The target was the HPt domain-containing protein from Saprospiraceae bacterium.

Target sequence, possibly a single domain of the protein: MDTSIDLHLMRQIVFDDEKLLEEMIGEWIADTESRVIQMDLHFREKNQLIFKNLHDLKTNLSMISCHDLVQKCQLMIDTSVSTEKLMDEKAWSELLHEINQLIEMMKMKIV

Starting nanobody, numbered sequentially along the chain: QVQLVESGGGLVQAGASLRLSCAASGSFDGILILSVGWYRQAPGKQRELVAAIQVVWRETNYADSVKGRFTISRDRAKNMVYLQMNSLKPEDTAVYYCNFDYLTDGKEYDSWGQGTQVTVSS

Modelled complex:
Amino acid sequence: MDTSIDLHLMRQIVFDDEKLLEEMIGEWIADTESRVIQMDLHFREKNQLIFKNLHDLKTNLSMISCHDLVQKCQLMIDTSVSTEKLMDEKAWSELLHEINQLIEMMKMKIV
Amino acid sequence: QVQLVESGGGLVQAGASLRLSCAASGSFDGILILSVGWYRQAPGKQRELVAAIQVVWRETNYADSVKGRFTISRDRAKNMVYLQMNSLKPEDTAVYYCNFDYLTDGKEYDSWGQGTQVTVSS
């Protein structure tokens, strides 16, 4: 992944306090990992919460300025709206892989 | 918001048929419909599921008491949901409610109609 992470929004929220920034990054990682697990479970179990979680994931991605992935999530939501179909499994798995790679990059920010 | 209006109820004899209609209106822009269904409530009883379509999963569910007699269907282009009720019994007497369950902007909403009375005389 050649996507750069941008932490400027997080830095604004914590007024550039590095200790608070590390805590916010840690919270972002924990929340995003949990969401990925829940989203994959919801996909497998045909649980309608998958759409709520996918919408909420866009907020996590926006916080670190991952706009390409925000657009990918939005496209998946819009496609489900227009077709009334669940996203296909291949596209789903590719999204989760990209999010997991992003999580690993964020973990490297606090090593 | 999605608004629902039921019609097609009435008084019929046991063994007759009725077709209920549910017209959905309002803003559908950006709405993901999750399920559409019919519920019923007899006096002094709790509202119970009659039939539902799980839209994204393409599954249809019926209460055991109506299987083989009732058929739910949907016309997406007209924003209509139907309940074809055959071989009606006095036990089917109730107010029938249409329900849409949907997401918009990441939030889940439930819309209900005002209901239509079905009365089946013996």
């Amino acid at each position: 992944m050649d996507t750069s992470i941008d932490l400027h929004l997080m830095r604004q929220i914590v007024f550039d306090d590095e200790k608070l920034l590390e805590e916010m990054i840690g919270e972002w990682i924990a929340d995003t990992e949990s969401r990925v697990i829940q989203m994959d479970l919801h996909f497998r179990e045909k649980n309608q919460l998958i759409f709520k979680n996918l919408h909420d994931l866009k907020t996590n991605l926006s916080m670190i300025s991952c706009h390409d992935l925000v657009q990918k999530c939005q496209l998946m939501i819009d496609t489900s709206v227009s077709t009334e179909k669940l996203m296909d499994e291949k596209a789903w798995s590719e999204l989760l892989h990209e999010i997991n790679q992003l999580i690993e990059m964020m973990k490297m920010k606090i090593v | 918001q999605v608004q629902l209006v039921e019609s097609g109820g009435g008084l019929v004899q046991a063994g007759a048929s009725l077709r209920l209609s549910c017209a959905a209106s309002g803003s559908f822009d950006g709405i993901l419909i999750l399920s559409v269904g019919w519920y019923r409530q007899a006096p002094g009883k709790q509202r119970e599921l009659v039939a539902a379509i799980q839209v994204v999963w393409r599954e249809t569910n019926y209460a055991d008491s109506v299987k083989g007699r009732f058929t739910i269907s949907r016309d997406r282009a007209k924003n209509m949901v139907y309940l074809q009720m055959n071989s009606l019994k006095p036990e089917d007497t109730a107010v029938y409610y249409c329900n849409f369950d949907y997401l918009t902007d990441g939030k889940e909403y439930d819309s209900w109609g005002q209901g239509t009375q079905v009365t089946v005389s013996s």

All structures and binding changes described here were computed, and none was observed in an experiment.

## Round 1: V55P and W57F

Together, these CDR2 mutations were predicted to be harmful. The binder's Val55 had rested against the target's Glu84, and Trp57 against Lys46, Asn47, Gln48 and Phe51. The variant could not be placed reliably. Proline may have distorted the loop, or the smaller ring may have covered too little surface, but the effects could not be separated.

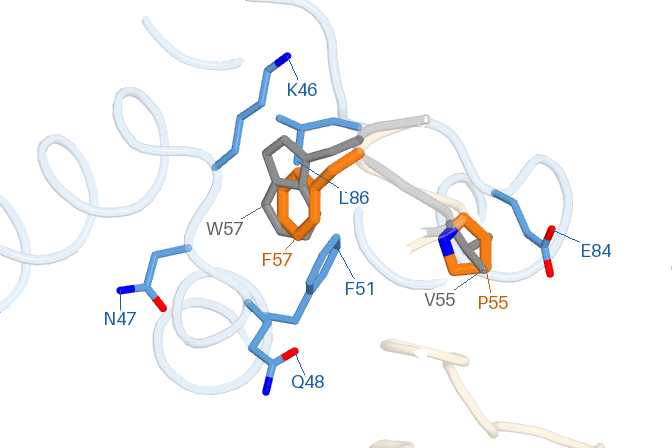
V55P and W57F near the target's Lys46, Asn47, Gln48, Phe51 and Glu84, with old side chains gray, new ones orange and target residues blue. In every panel, a dashed line is a polar contact in that particular model; the text follows the consensus of the predictions, so the two can differ.

## Round 2: V56A

V56A left the nanobody less likely to bind, by the model. Val56 in CDR2 had nestled against the target's Phe51, Lys85 and Leu86, and with alanine no dependable binding arrangement emerged. A lone methyl group probably underfilled this largely hydrophobic patch.

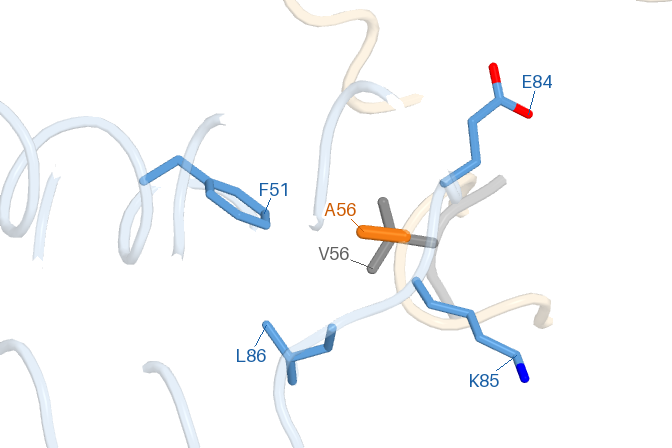
V56A beside the target's Phe51, Glu84, Lys85 and Leu86.

## Round 3: D105S

D105S was predicted to be harmless but brought no gain, so the starting design remained the running best. Aspartate and serine at this CDR3 position both only grazed the target's His55, suggesting that the negative charge contributed little.

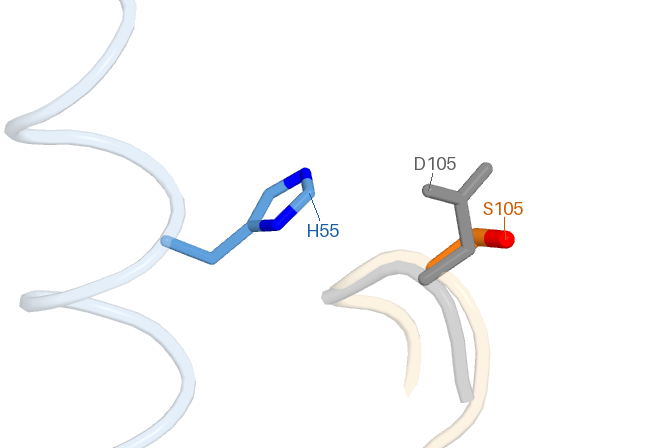
D105S near the target's His55.

## Round 4: L34Y and V56I

This pair was expected to help and became the running best. In CDR1, Tyr34 kept leucine's contacts with the target's Gln48 and Phe51 and added a hydrogen bond to the Gln48 backbone. Ile56 retained Phe51, Lys85 and Leu86 and also reached Glu84. The binder's Leu103 and Glu108 meanwhile settled against the target's Lys52. Both larger side chains plausibly improved the fit, though this round could not divide the credit.

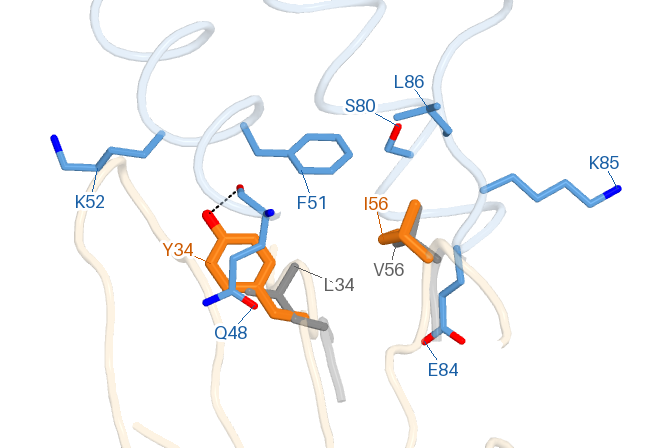
L34Y and V56I among the target's Gln48, Phe51, Glu84, Lys85 and Leu86.

## Round 5: G106R

The model predicted G106R to be severely damaging. Gly106 in CDR3 had lain at the edge of the target's Lys52 and His55, and the arginine variant had no trustworthy position on the target. A long, positive side chain may have been unwelcome near Lys52, or the loop may have needed glycine's flexibility.

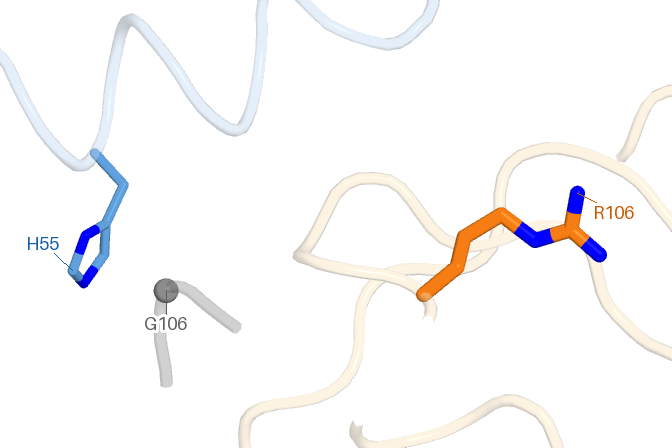
G106R near the target's His55, with the variant overlaid on the earlier design's pose.

## Round 6: D105Y

D105Y was expected to hurt. Like aspartate, tyrosine merely brushed the target's His55, so the contacts did not explain the loss. Since serine had been tolerated, bulk seemed a likelier cause than the missing charge.

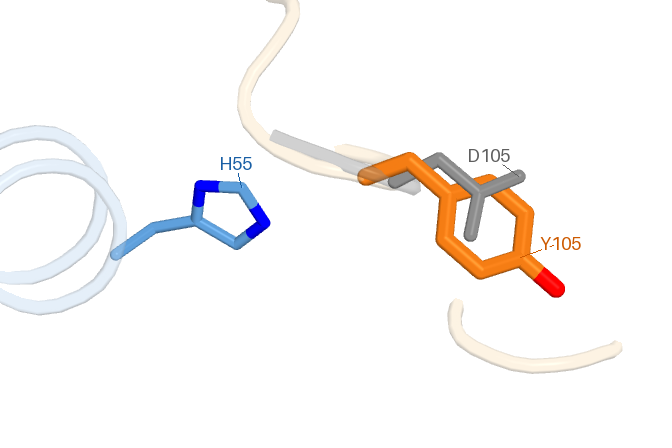
D105Y near the target's His55.

## Round 7: Y34V

With Y34V, the design was less likely to bind, by the model. Valine still touched the target's Gln48 but lost Phe51 and the backbone hydrogen bond. The binder's Leu103 and Glu108 also came away from Lys52, although Glu108 gained a hydrogen bond to Gln48. Valine was probably too short to replace the ring.

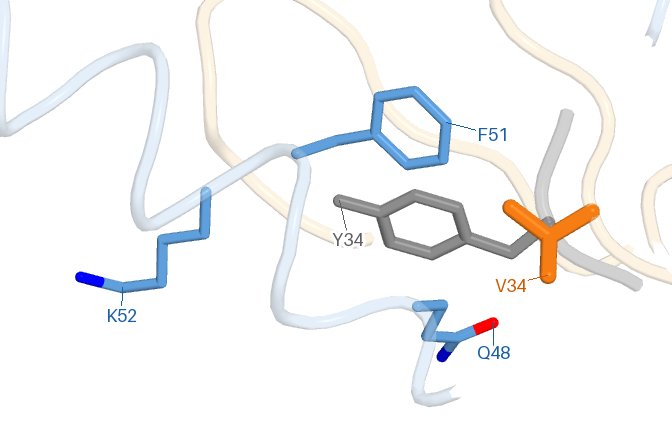
Y34V beside the target's Gln48, Phe51 and Lys52.

## Round 8: I31T

I31T was predicted to be advantageous and was carried forward in the running best. This CDR1 position made only glancing contact with the target's Val81, both before and after, so the contacts offered no explanation. A smaller, polar residue may simply have suited the rim of the interface.

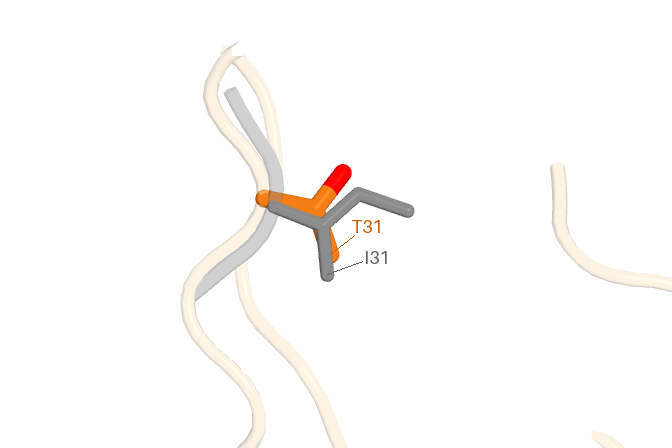
I31T, with no target residue close enough to be drawn.

## Round 9: Y34L

Restoring leucine through Y34L was predicted to be harmful. Leu34 met the target's Gln48 but lacked tyrosine's backbone hydrogen bond and Phe51 contact, and a new hydrogen bond from the binder's Glu108 to Gln48 did not compensate. Because Ile56 stayed in place, this showed that Tyr34 had a predicted benefit of its own.

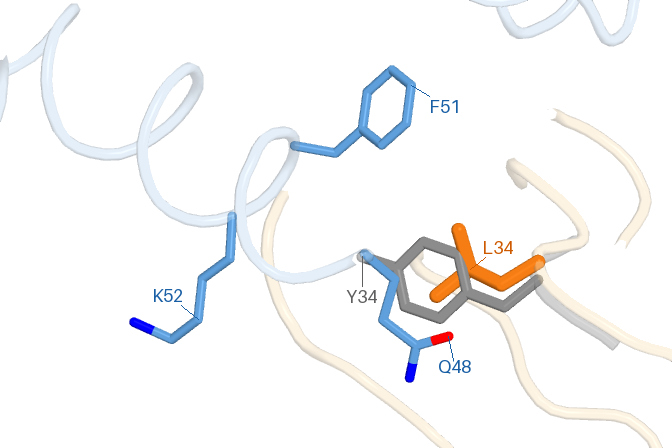
Y34L beside the target's Gln48, Phe51 and Lys52.

## Round 10: D101W

D101W was expected to hurt badly. Asp101 in CDR3 had formed a hydrogen bond with the target's Gln48, whereas tryptophan hardly reached that residue. A compact carboxylate is a good partner for a glutamine amide, and the bulky indole apparently offered nothing in its place.

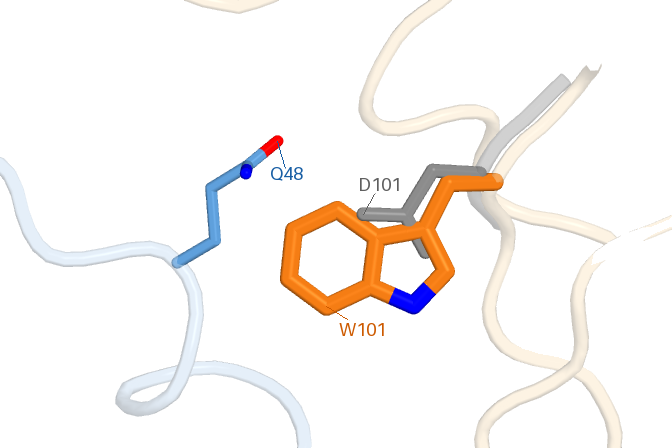
D101W next to the target's Gln48.

## Round 11: L103F

L103F made the nanobody more likely to bind, by the model, and joined the running best. Leu103 in CDR3 had lain against the target's Phe51 and Lys52. Phenylalanine kept both and extended to His55. Its broad, flat ring probably suited a helix face made of aromatic side chains and the hydrocarbon stem of a lysine.

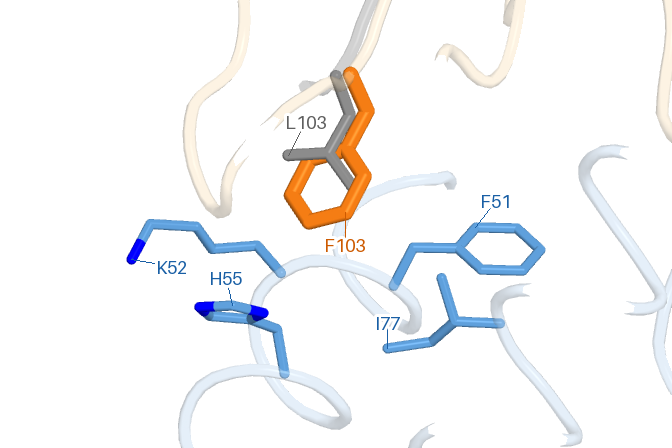
L103F beside the target's Phe51, Lys52, His55 and Ile77.

## Round 12: I56V and E108D

In combination, these mutations were predicted to be damaging. Val56 held on to the target's Lys85 and Leu86 but lost Phe51 and Glu84. In CDR3, Glu108 had by now only skimmed Gln48 and Leu49, and aspartate skimmed Leu49 alone. The reduced packing at position 56 was the more obvious suspect, but neither mutation was isolated.

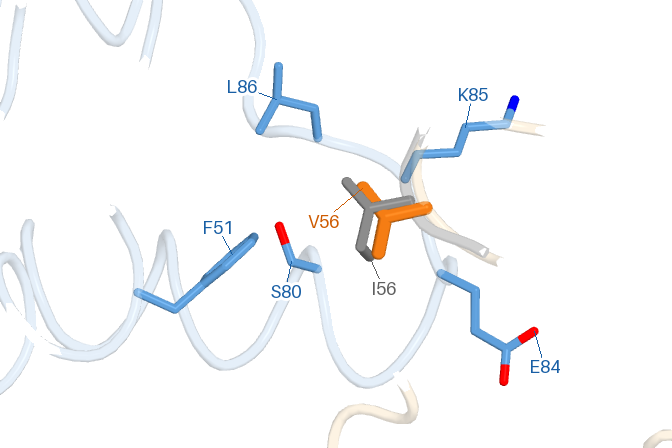
I56V among the target's Phe51, Glu84, Lys85 and Leu86.

## Round 13: Y34F

Y34F was predicted to be tolerated, with no clear change, and the running best kept Tyr34. Phenylalanine preserved the packing against the target's Gln48 and Phe51 without the backbone hydrogen bond. Elsewhere, the binder's Glu108 gained a hydrogen bond to Gln48, while Glu59 lost its salt bridge to Lys46. The ring therefore appeared to matter more than the hydroxyl.

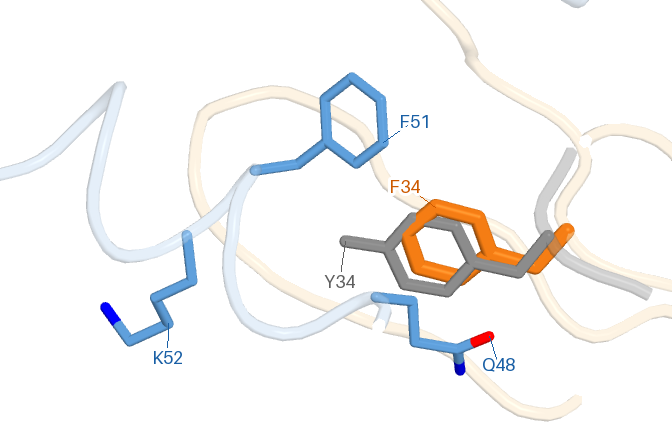
Y34F beside the target's Gln48, Phe51 and Lys52.

## Round 14: Y34T

The prediction for Y34T was that it would be harmful. Threonine touched and hydrogen-bonded to the target's Gln48 but did not reach Phe51, and the binder's Asp101 lost its own bond to Gln48. A hydroxyl on a short side chain seemed a poor substitute for an aromatic ring.

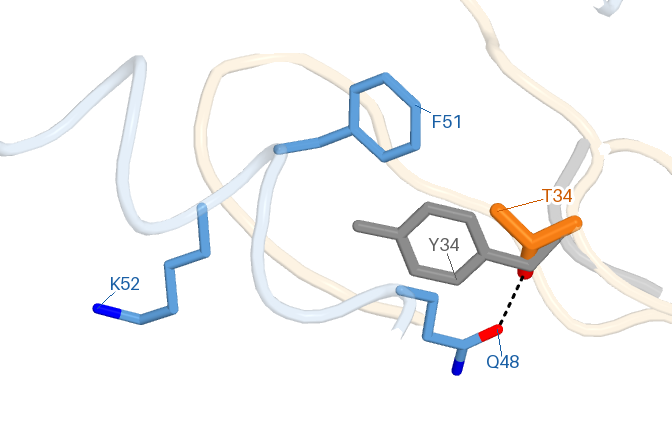
Y34T beside the target's Gln48, Phe51 and Lys52.

## Round 15: E108H

E108H was expected to hurt. Glutamate had been only loosely in touch with the target's Gln48 and Leu49, while histidine pressed against Gln48 and Lys52. Closer contact thus brought no predicted benefit, perhaps because a negative charge near Lys52 was worth more than the added packing.

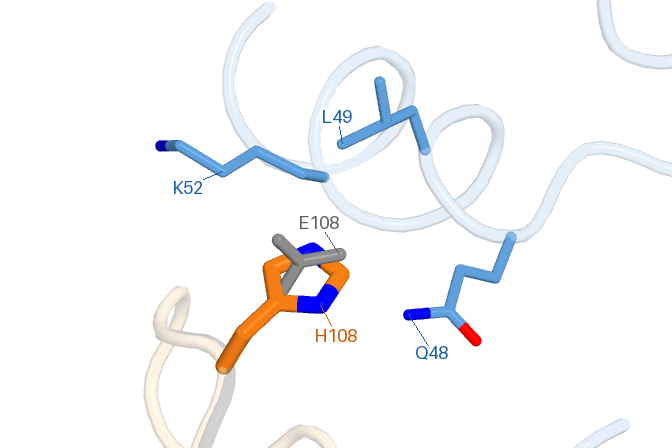
E108H near the target's Gln48, Leu49 and Lys52.

## Round 16: Y34L and W57F

This double mutant was less likely to bind, by the model. Leu34 touched the target's Gln48 and Phe51 but made no backbone hydrogen bond. Phe57 kept tryptophan's contacts with Lys46, Asn47 and Leu86 and added Gln48, yet could not donate the indole's hydrogen bond to the Lys46 backbone. The binder's Arg58 also lost its bond to the Thr83 backbone, and Phe103 left His55. Since Y34L alone had been unfavorable, the cost of W57F remained uncertain.

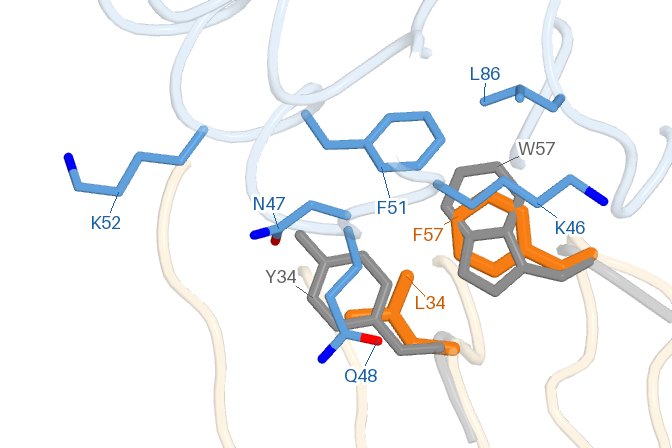
Y34L and W57F among the target's Lys46, Asn47, Gln48, Phe51 and Leu86.

## Round 17: V55R and G106A

The two mutations together were predicted to be highly damaging. Val55 had leaned on the target's Glu84, and Gly106 had bordered Lys52 and His55, but the variant yielded no credible complex. Arginine might have crowded a glutamate already paired with the binder's Arg74 and Arg76, or alanine might have strained CDR3. Either could have been responsible.

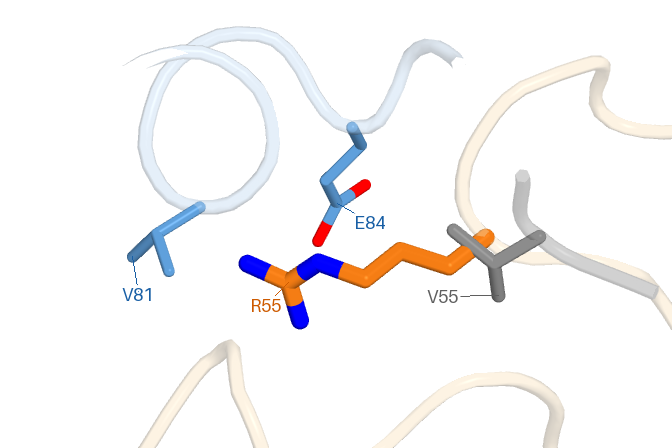
V55R near the target's Val81 and Glu84, with the variant overlaid on the earlier design's pose.

## Round 18: F103K

F103K made the design far less likely to bind, by the model. Phe103 had spanned the target's Phe51, Lys52 and His55, and with lysine the binder could no longer be positioned with confidence. The mutation removed a hydrophobic ring and introduced a positive charge near Lys52, both plausible penalties.

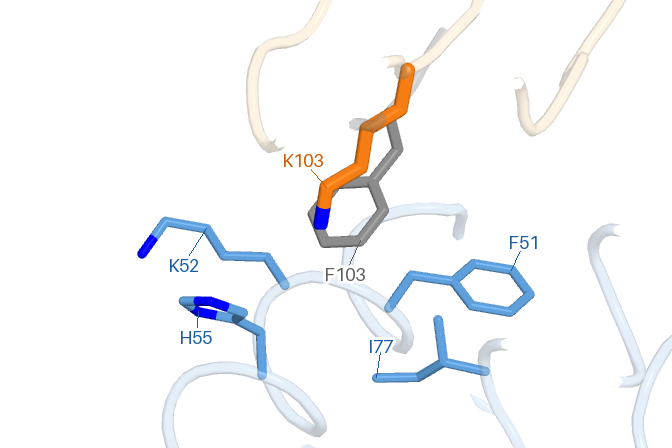
F103K beside the target's Phe51, Lys52, His55 and Ile77.

## The resulting design

The best design overall came from round 11 and carried I31T, L34Y, V56I and L103F. It was much more likely to bind than the starting nanobody, by the model, although its predicted interface was only moderately certain.

Final sequence: QVQLVESGGGLVQAGASLRLSCAASGSFDGTLIYSVGWYRQAPGKQRELVAAIQVIWRETNYADSVKGRFTISRDRAKNMVYLQMNSLKPEDTAVYYCNFDYFTDGKEYDSWGQGTQVTVSS

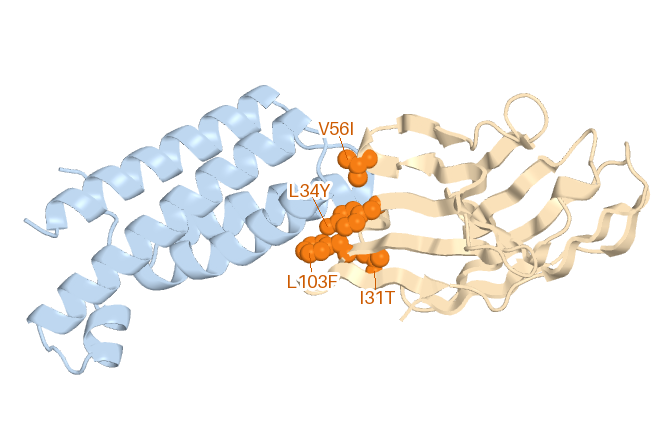
The final complex, with the target pale blue, the binder pale orange and side chains that differ from the start shown as orange spheres.

## What the predictions favored

The predictions favored hydrophobic coverage of the target's Phe51, supplied by the binder's Leu32, Tyr34, Ile56 and Phe103. Position 34 called for an aromatic ring, with tyrosine and phenylalanine about equal. Position 103 did best with phenylalanine, which also reached Lys52 and His55. Position 56 appeared to need a sizable aliphatic side chain, though isoleucine's edge over valine was never tested alone. At the rim, Thr31 was preferred to isoleucine.

Polar contacts surrounded this core. The binder's Asp101 bonded to the target's Gln48, Trp57 to the Lys46 backbone, and Arg58 to the backbone of Thr83 and Glu84. Glu59 paired with Lys46, and framework Arg74 and Arg76 with Glu84. Of these binder residues, only Asp101 was mutated on its own, so the importance of the others was inferred from the modelled structure.

The predictions argued against leucine, valine or threonine at binder position 34, alanine at 56, tyrosine at 105 and histidine at 108, and most strongly against tryptophan at 101, lysine at 103 and arginine at 106. Keeping Val55, Trp57 and Gly106 was the cautious choice, since every variant that altered one of them was expected to hurt.